Nanobody design against the bacterial ATP synthase epsilon chain

The target, the bacterial ATP synthase epsilon chain: MKTFQLDIVTPRQLFYSGPAEQLSFQSVDGSYGVLPGHEPTLTALSEGEVSFVVDGEWRYAVTSDGFVEIMPGYVRMLTMAAVRPEDIDAQRAQRAKERAQEQLKHQQNQQDYFRSQAALARALTRLKYARRKSS

The starting nanobody, numbered sequentially along its chain: QVQLQESGGGLVQAGGSLRLSCAASGRTFSIKIVGWFRQAPGTEREFVAAIDWSEGYAYYADSVKGRFTISIDKAKNTVYLQMNSLKPEDTAVYYCAALASIGGGGSYLYWGQGTQVTVSS

Computed backbone of the complex, before any changes:
Amino acid sequence: MKTFQLDIVTPRQLFYSGPAEQLSFQSVDGSYGVLPGHEPTLTALSEGEVSFVVDGEWRYAVTSDGFVEIMPGYVRMLTMAAVRPEDIDAQRAQRAKERAQEQLKHQQNQQDYFRSQAALARALTRLKYARRKSS
Amino acid sequence: QVQLQESGGGLVQAGGSLRLSCAASGRTFSIKIVGWFRQAPGTEREFVAAIDWSEGYAYYADSVKGRFTISIDKAKNTVYLQMNSLKPEDTAVYYCAALASIGGGGSYLYWGQGTQVTVSS
């Protein structure tokens, strides 16, 4: 089965690194699809749903804006935030806990921190609607 | 529209340092992410580093981690790439790119003209 190397990278972590059979993401012109052997392309990543196939099974992420570097044997997706839809409630709970702990120590920056998380929350909300349409 | 002007390229000895600048003009309030890419002769353009315009989070290619630092001066609408411990394999044309909002909710990727970096052994 043909695959390409897929890396989904955020400032905090390597969200996914491994083989993929197929990738779909949101770009300036709507949904964009990638298969193995795709011609070299560098394009925009718009916040929203990303879907890809690993071992015949679909996997999903919600991402913010970024870049996608596409080559015949690999794709590198660079984004500010990425999360699996099934982990949304757990990740929200963990981030709320981390914010509360930081706020006990660093009360001056609370509004700036919430602004960053609000952007991710808006992207997650859009993903829920987008998944219903693409399914 | 967004216009990008790279500067700071040149010839440097291996082990040396060089600082690239990417000055943005036009609708700079619409910029979301600025990145650096490079292309050596006979190769495809590859990612080097990028920075989030509003919050300053940075991303690096594995080949440059620990040697290159990307930063932003919002007051000057300029993004910098500090390149330390340079190697001959870093020789390339370096391009600045900006992902920016356009009217109607979309985004567009703008490119600079490129600046040559040559690292001699």
């Amino acid at each position: 089965m043909k695959t390409f190397q897929l890396d989904i990278v955020t400032p905090r972590q390597l969200f996914y690194s491994g083989p993929a059979e197929q990738l779909s993401f949101q770009s300036v012109d709507g949904s964009y699809g990638v298969l193995p052997g795709h011609e070299p392309t560098l394009t925009a990543l718009s916040e929203g749903e990303v879907s890809f196939v690993v071992d015949g099974e679909w996997r999903y992420a919600v991402t913010s804006d970024g870049f996608v570097e596409i080559m015949p044997g690999y794709v590198r997706m660079l984004t500010m935030a990425a999360v699996r839809p099934e982990d949304i409630d757990a990740q929200r709970a963990q981030r709320a806990k981390e914010r509360a702990q930081e706020q006990l120590k660093h009360q001056q920056n609370q509004q700036d921190y919430f602004r960053s998380q609000a952007a991710l929350a808006r992207a997650l909300t859009r993903l829920k609607y987008a998944r219903r349409k693409s399914s | 529209q967004v216009q990008l002007q790279e500067s700071g390229g040149g010839l440097v000895q291996a082990g040396g340092s060089l600082r690239l600048s990417c000055a943005a003009s036009g609708r700079t309030f619409s910029i979301k992410i600025v990145g650096w890419f490079r292309q050596a002769p006979g190769t495809e353009r590859e990612f080097v580093a990028a920075i989030d315009w509003s919050e300053g989070y940075a991303y690096y290619a594995d080949s440059v981690k620990g040697r290159f630092t990307i930063s932003i001066d919002k007051a000057k609408n300029t993004v910098y790439l500090q390149m330390n411990s340079l190697k001959p394999e870093d020789t390339a044309v370096y391009y600045c790119a900006a992902l920016a909002s356009i009217g109607g909710g979309g985004s567009y990727l703008y490119w600079g003209q490129g600046t040559q970096v040559t690292v001699s052994s």

Nothing here was measured: every structure and every effect on binding is a computed prediction.

Design 1. Y108→F on the binder lowers predicted binding relative to the starting nanobody, which is the current lead. The substitution removes a hydroxyl from an aromatic ring in CDR3. Neither version can be placed reliably on the target, so no contact explains the drop.

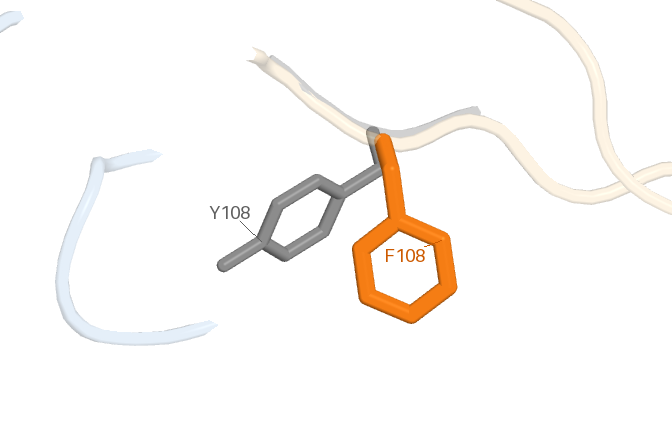
Binder Y108→F, with no target residue near enough to draw; close-ups show old side chains in gray, new ones in orange and target residues in blue. These views use one predicted model apiece and draw its polar contacts as dashes; the text counts only contacts that most of the models share.

Design 2. With I33→E + G35→K, the binder is predicted to hold the target less firmly than the current lead does. Two charges enter CDR1, replacing a hydrophobic side chain and a glycine. The binding position remains uncertain, and both substitutions are dropped.

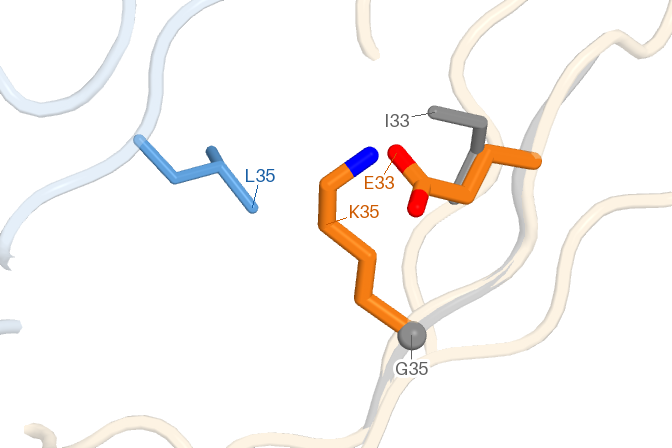
Binder I33→E + G35→K, with target L35.

Design 3. The predicted effect of K32→H + G35→D on binding, judged against the current lead, is a reduction. The pair makes CDR1 more negative, but with no trustworthy model of the complex, we cannot say whether charge is the cause.

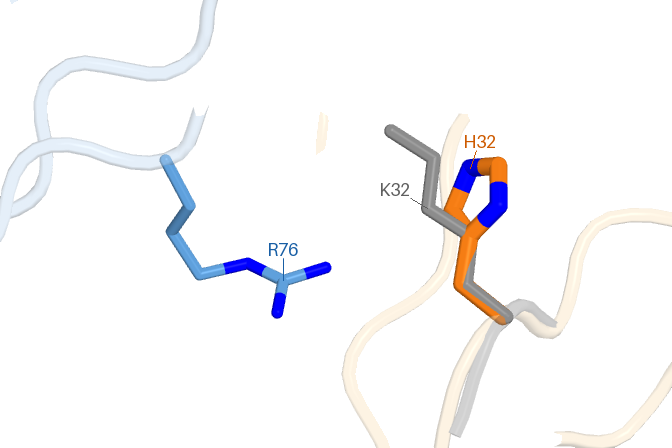
Binder K32→H, with target R76.

Design 4. V34→L + Y59→E takes predicted binding below that of the current lead. A CDR1 side chain grows slightly, and an aromatic ring in CDR2 gives way to an acid. Again there are no dependable contacts to interpret.

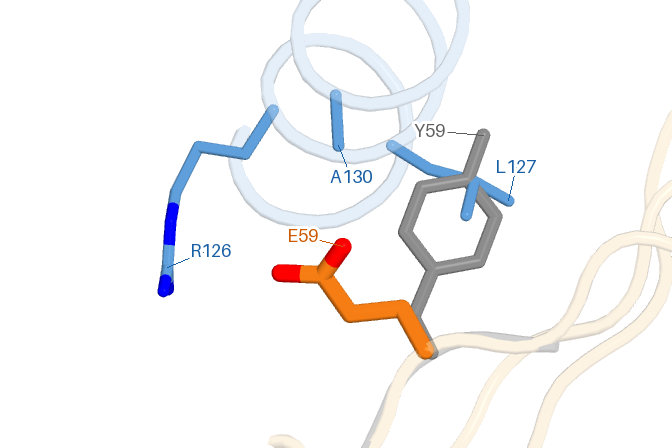
Binder Y59→E, with target R126, L127 and A130.

Design 5. With S107→A + Y108→F, the modelled grip on the target is weaker than the current lead's. Both CDR3 residues lose a hydroxyl that could form hydrogen bonds, though the placement is too uncertain to identify any partner.

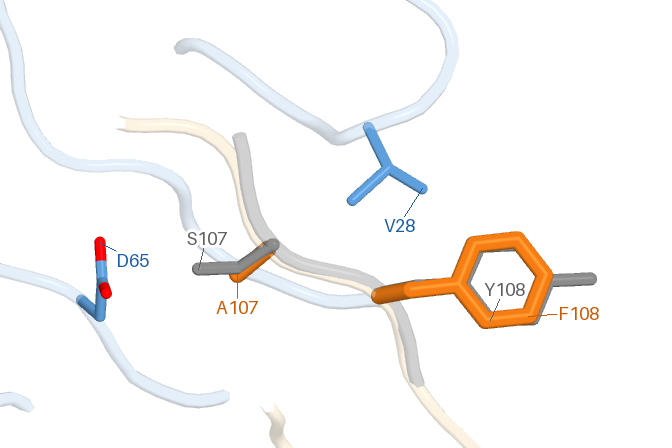
Binder S107→A + Y108→F, with target V28 and D65.

Design 6. Judged against the current lead, S107→E + L109→R reduces computed binding. Opposite charges replace a small polar residue and a hydrophobic one in CDR3, and the nanobody still has no settled site.

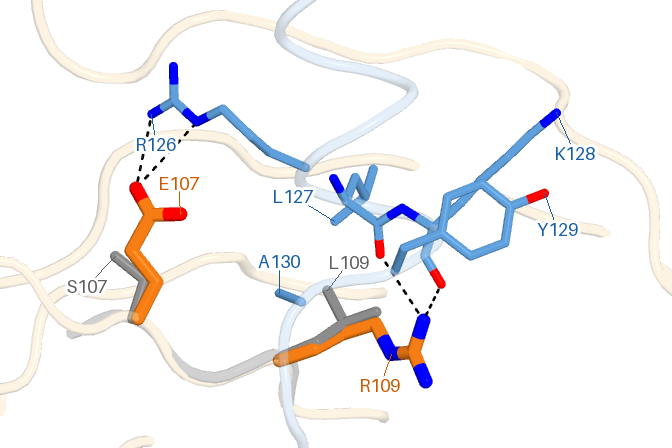
Binder S107→E + L109→R, with target residues R126 through A130.

Design 7. G35→N + Y108→E on the binder sends predicted binding down from the current lead. CDR1 gains an amide and CDR3 trades a ring for an acid, without yielding an interface that can be trusted.

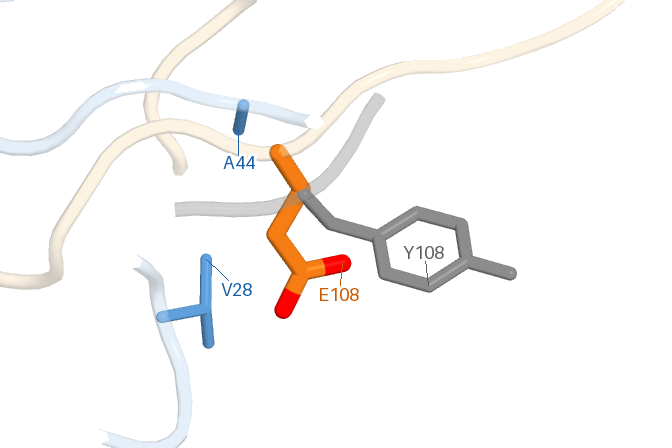
Binder Y108→E, with target V28 and A44.

Design 8. With L99→R, the binder is expected to hold the target less firmly than the current lead does. This lone substitution puts a long, charged side chain in place of a CDR3 leucine. The docking stays unreliable, so the structural reason is unknown.

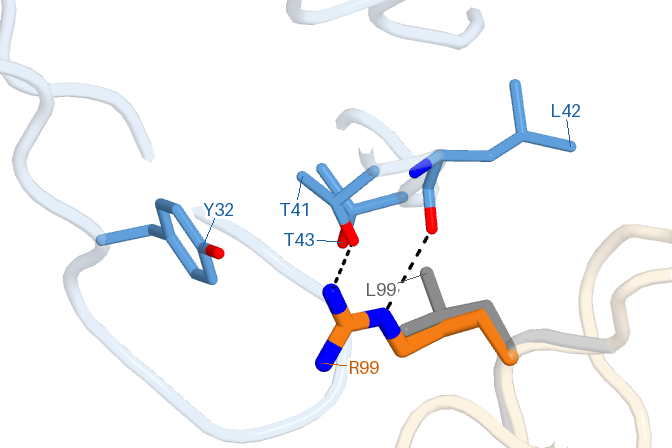
Binder L99→R, with target Y32, T41, L42 and T43.

Design 9. The effect of G35→R, compared with the current lead, is a fall in predicted binding. Lysine, aspartate, asparagine and arginine at this CDR1 position have all appeared in poorer designs, though only arginine is tested alone. There may be little room for a side chain here, but no reliable complex confirms it. The starting nanobody remains the lead.

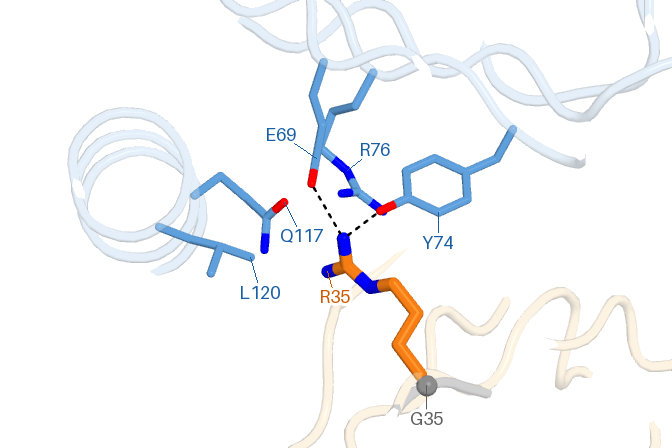
Binder G35→R, with target E69, Y74, R76, Q117 and L120.

Design 10. Y59→I + G104→R raises predicted binding far above the current lead, and the nanobody now docks in a well-defined way. In CDR2, I59 nestles against target T10, P11, L78, T79 and M80, a largely nonpolar patch of strand and loop residues that suits a branched hydrocarbon side chain. R104, in CDR3, makes no lasting contact with the target. The contacts point toward I59, but the substitutions arrive together, and replacing a glycine can also reshape a loop. Both are carried into the new lead.

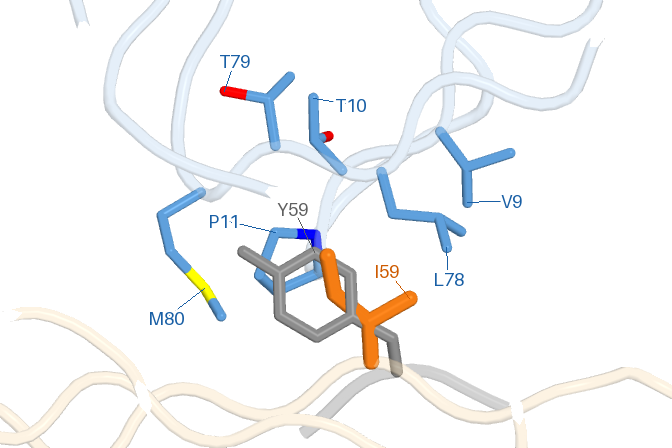
Binder Y59→I, with target V9, T10, P11, L78, T79 and M80.

Design 11. With I33→W + S107→F, the binder is predicted to hold the target far less firmly than the current lead does. In the lead, I33 of CDR1 rests against target D65, F67 and M80, while S107 of CDR3 only grazes target V28 and S46. With large rings at both positions, the well-defined docking is lost. Crowding is a plausible cause, though either ring could be responsible. Neither is kept.

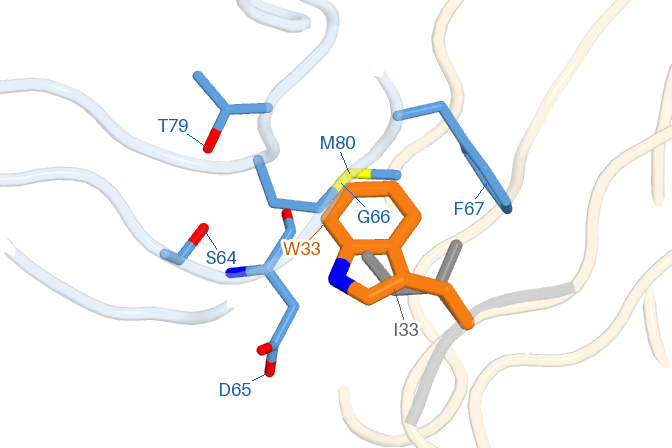
Binder I33→W, with target S64, D65, G66, F67, T79 and M80.

Design 12. The predicted effect of G106→R on binding, judged against the current lead, is an improvement. The CDR3 glycine has no stable contact, whereas arginine forms a hydrogen bond to the backbone of target V28 and a salt bridge with target D29. Its long, positively charged side chain seems well suited to reaching this acidic spot. Binder L99 also gains a contact with target A44, suggesting that CDR3 settles more closely. This design becomes the lead.

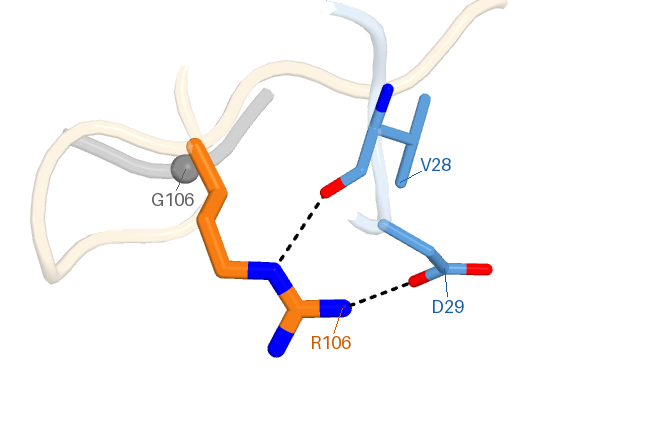
Binder G106→R, with target V28 and D29.

Design 13. Y108→F + L109→S drops predicted binding far below the current lead. In CDR3, Y108 lies against target V28, which F108 merely brushes. L109 covers target T43 and F67, while the short, polar serine keeps only a faint contact with F67. Lost hydrophobic packing probably explains the decline, though it cannot be divided between the substitutions. The lead is unchanged.

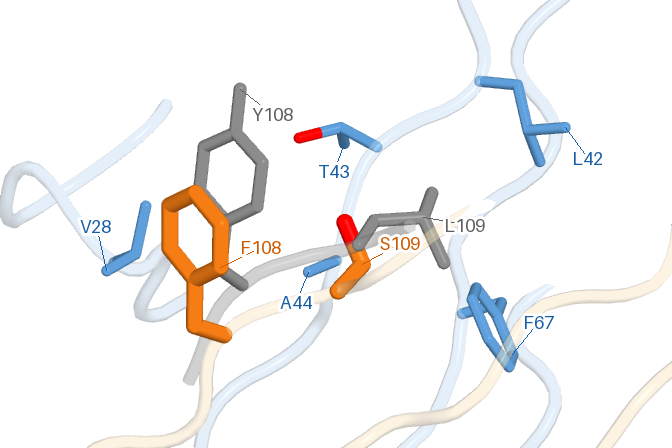
Binder Y108→F + L109→S, with target V28, L42, T43, A44 and F67.

Design 14. With I59→V, the modelled hold on the target is looser than the current lead's. In the lead, this CDR2 isoleucine meets target V9, T10, P11, L78 and M80. Valine, one carbon smaller, keeps T10, P11 and M80 but loses the strand residues V9 and L78. Because this substitution is made alone, it supports the idea that isoleucine's extra reach helps fill the patch. I59 stays.

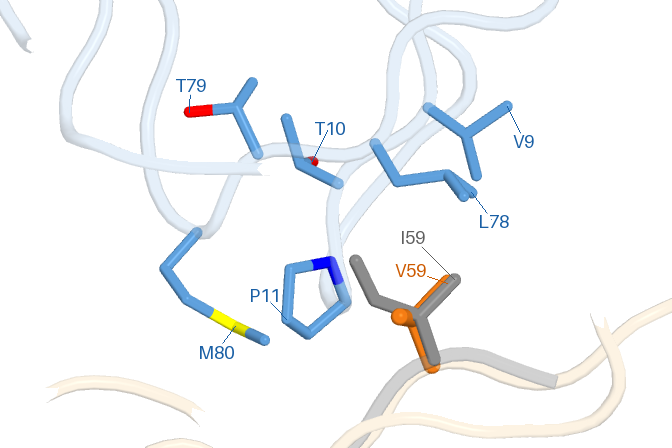
Binder I59→V, with target V9, T10, P11, L78, T79 and M80.

Design 15. Judged against the current lead, K32→S + Y57→H improves predicted binding. In CDR1, K32 leans on target D65 and forms a salt bridge with it; serine offers a hydrogen bond instead. In CDR2, histidine lies against target P11 just as tyrosine does. Elsewhere, binder A97 gains contact with target F67, binder G105 makes a backbone-to-backbone hydrogen bond with target E47, and binder R106 settles against target V28. The smaller side chains may allow a closer fit that outweighs the lost salt bridge, though neither can be credited alone. Both join the lead.

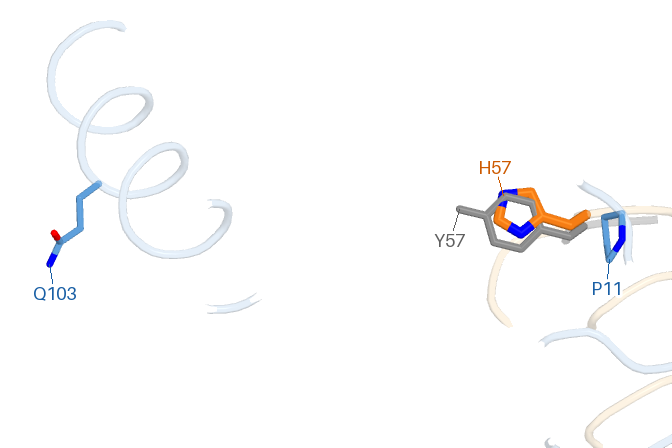
Binder Y57→H, with target P11 and Q103.

Design 16. A58→R + L109→S on the binder leaves predicted binding far below the current lead. In the lead, A58 of CDR2 lightly contacts target P11, and L109 of CDR3 sits on target T43 and F67. After the substitutions, the binder can no longer be placed with confidence. L109→S is shared with design 13, which makes it a suspect, but it is never tested alone and the bulky arginine may also interfere. Both are dropped.

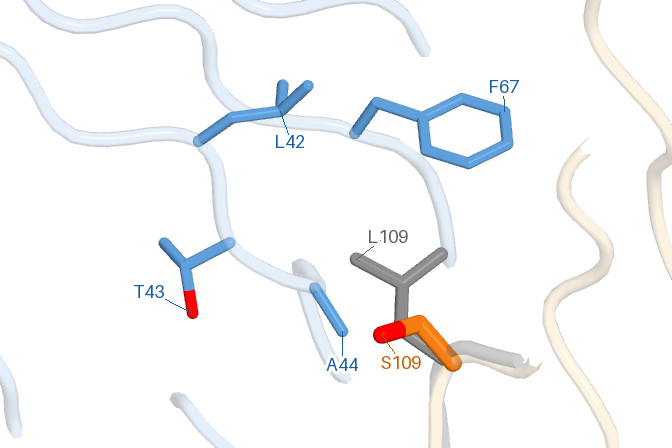
Binder L109→S, with target L42, T43, A44 and F67.

The best overall is design 15, which carries K32→S + Y57→H + Y59→I + G104→R + G106→R. It has a confidently modelled interface and is predicted to bind far better than the starting nanobody.

Its sequence: QVQLQESGGGLVQAGGSLRLSCAASGRTFSISIVGWFRQAPGTEREFVAAIDWSEGHAIYADSVKGRFTISIDKAKNTVYLQMNSLKPEDTAVYYCAALASIGRGRSYLYWGQGTQVTVSS

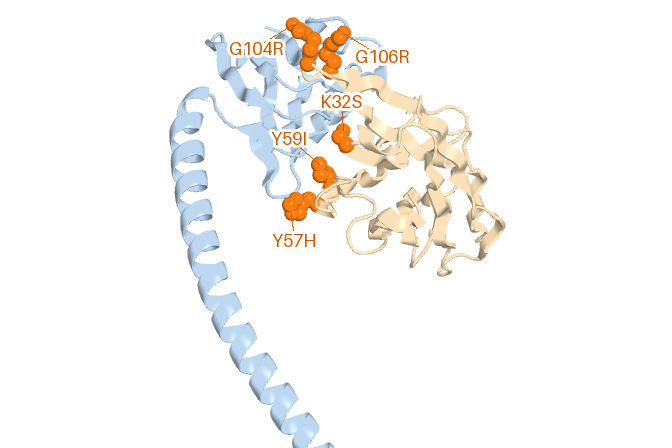
The final complex, with the target in pale blue, the binder in pale orange and side chains that differ from the start as orange spheres.

The predictions favor a binder that covers the target's nonpolar strand surface. Target F67 is central, met by binder I33, F37, A97, L99 and L109, while binder F37 and W111, both framework residues, cover target L42. The framework also supplies F47, which meets target L78 and hydrogen bonds to target E69 through backbone. On the patch formed by target V9, T10, P11, L78 and M80, isoleucine at binder position 59 is preferred to valine.

Around this core, the models favor small hydrogen-bonding side chains at target D65, supplied by binder S32 and S107. Near target V28 they favor tyrosine at binder position 108 and arginine at 106, although that arginine's salt bridge to target D29 is not seen in the final model.

The predictions argue against shortening binder I59, against large rings at 33 and 107 together, and against combinations that put serine in place of L109. More tentatively, since these were tried without a reliable complex, they also disfavor arginine at binder position 99 and polar or charged side chains at 35.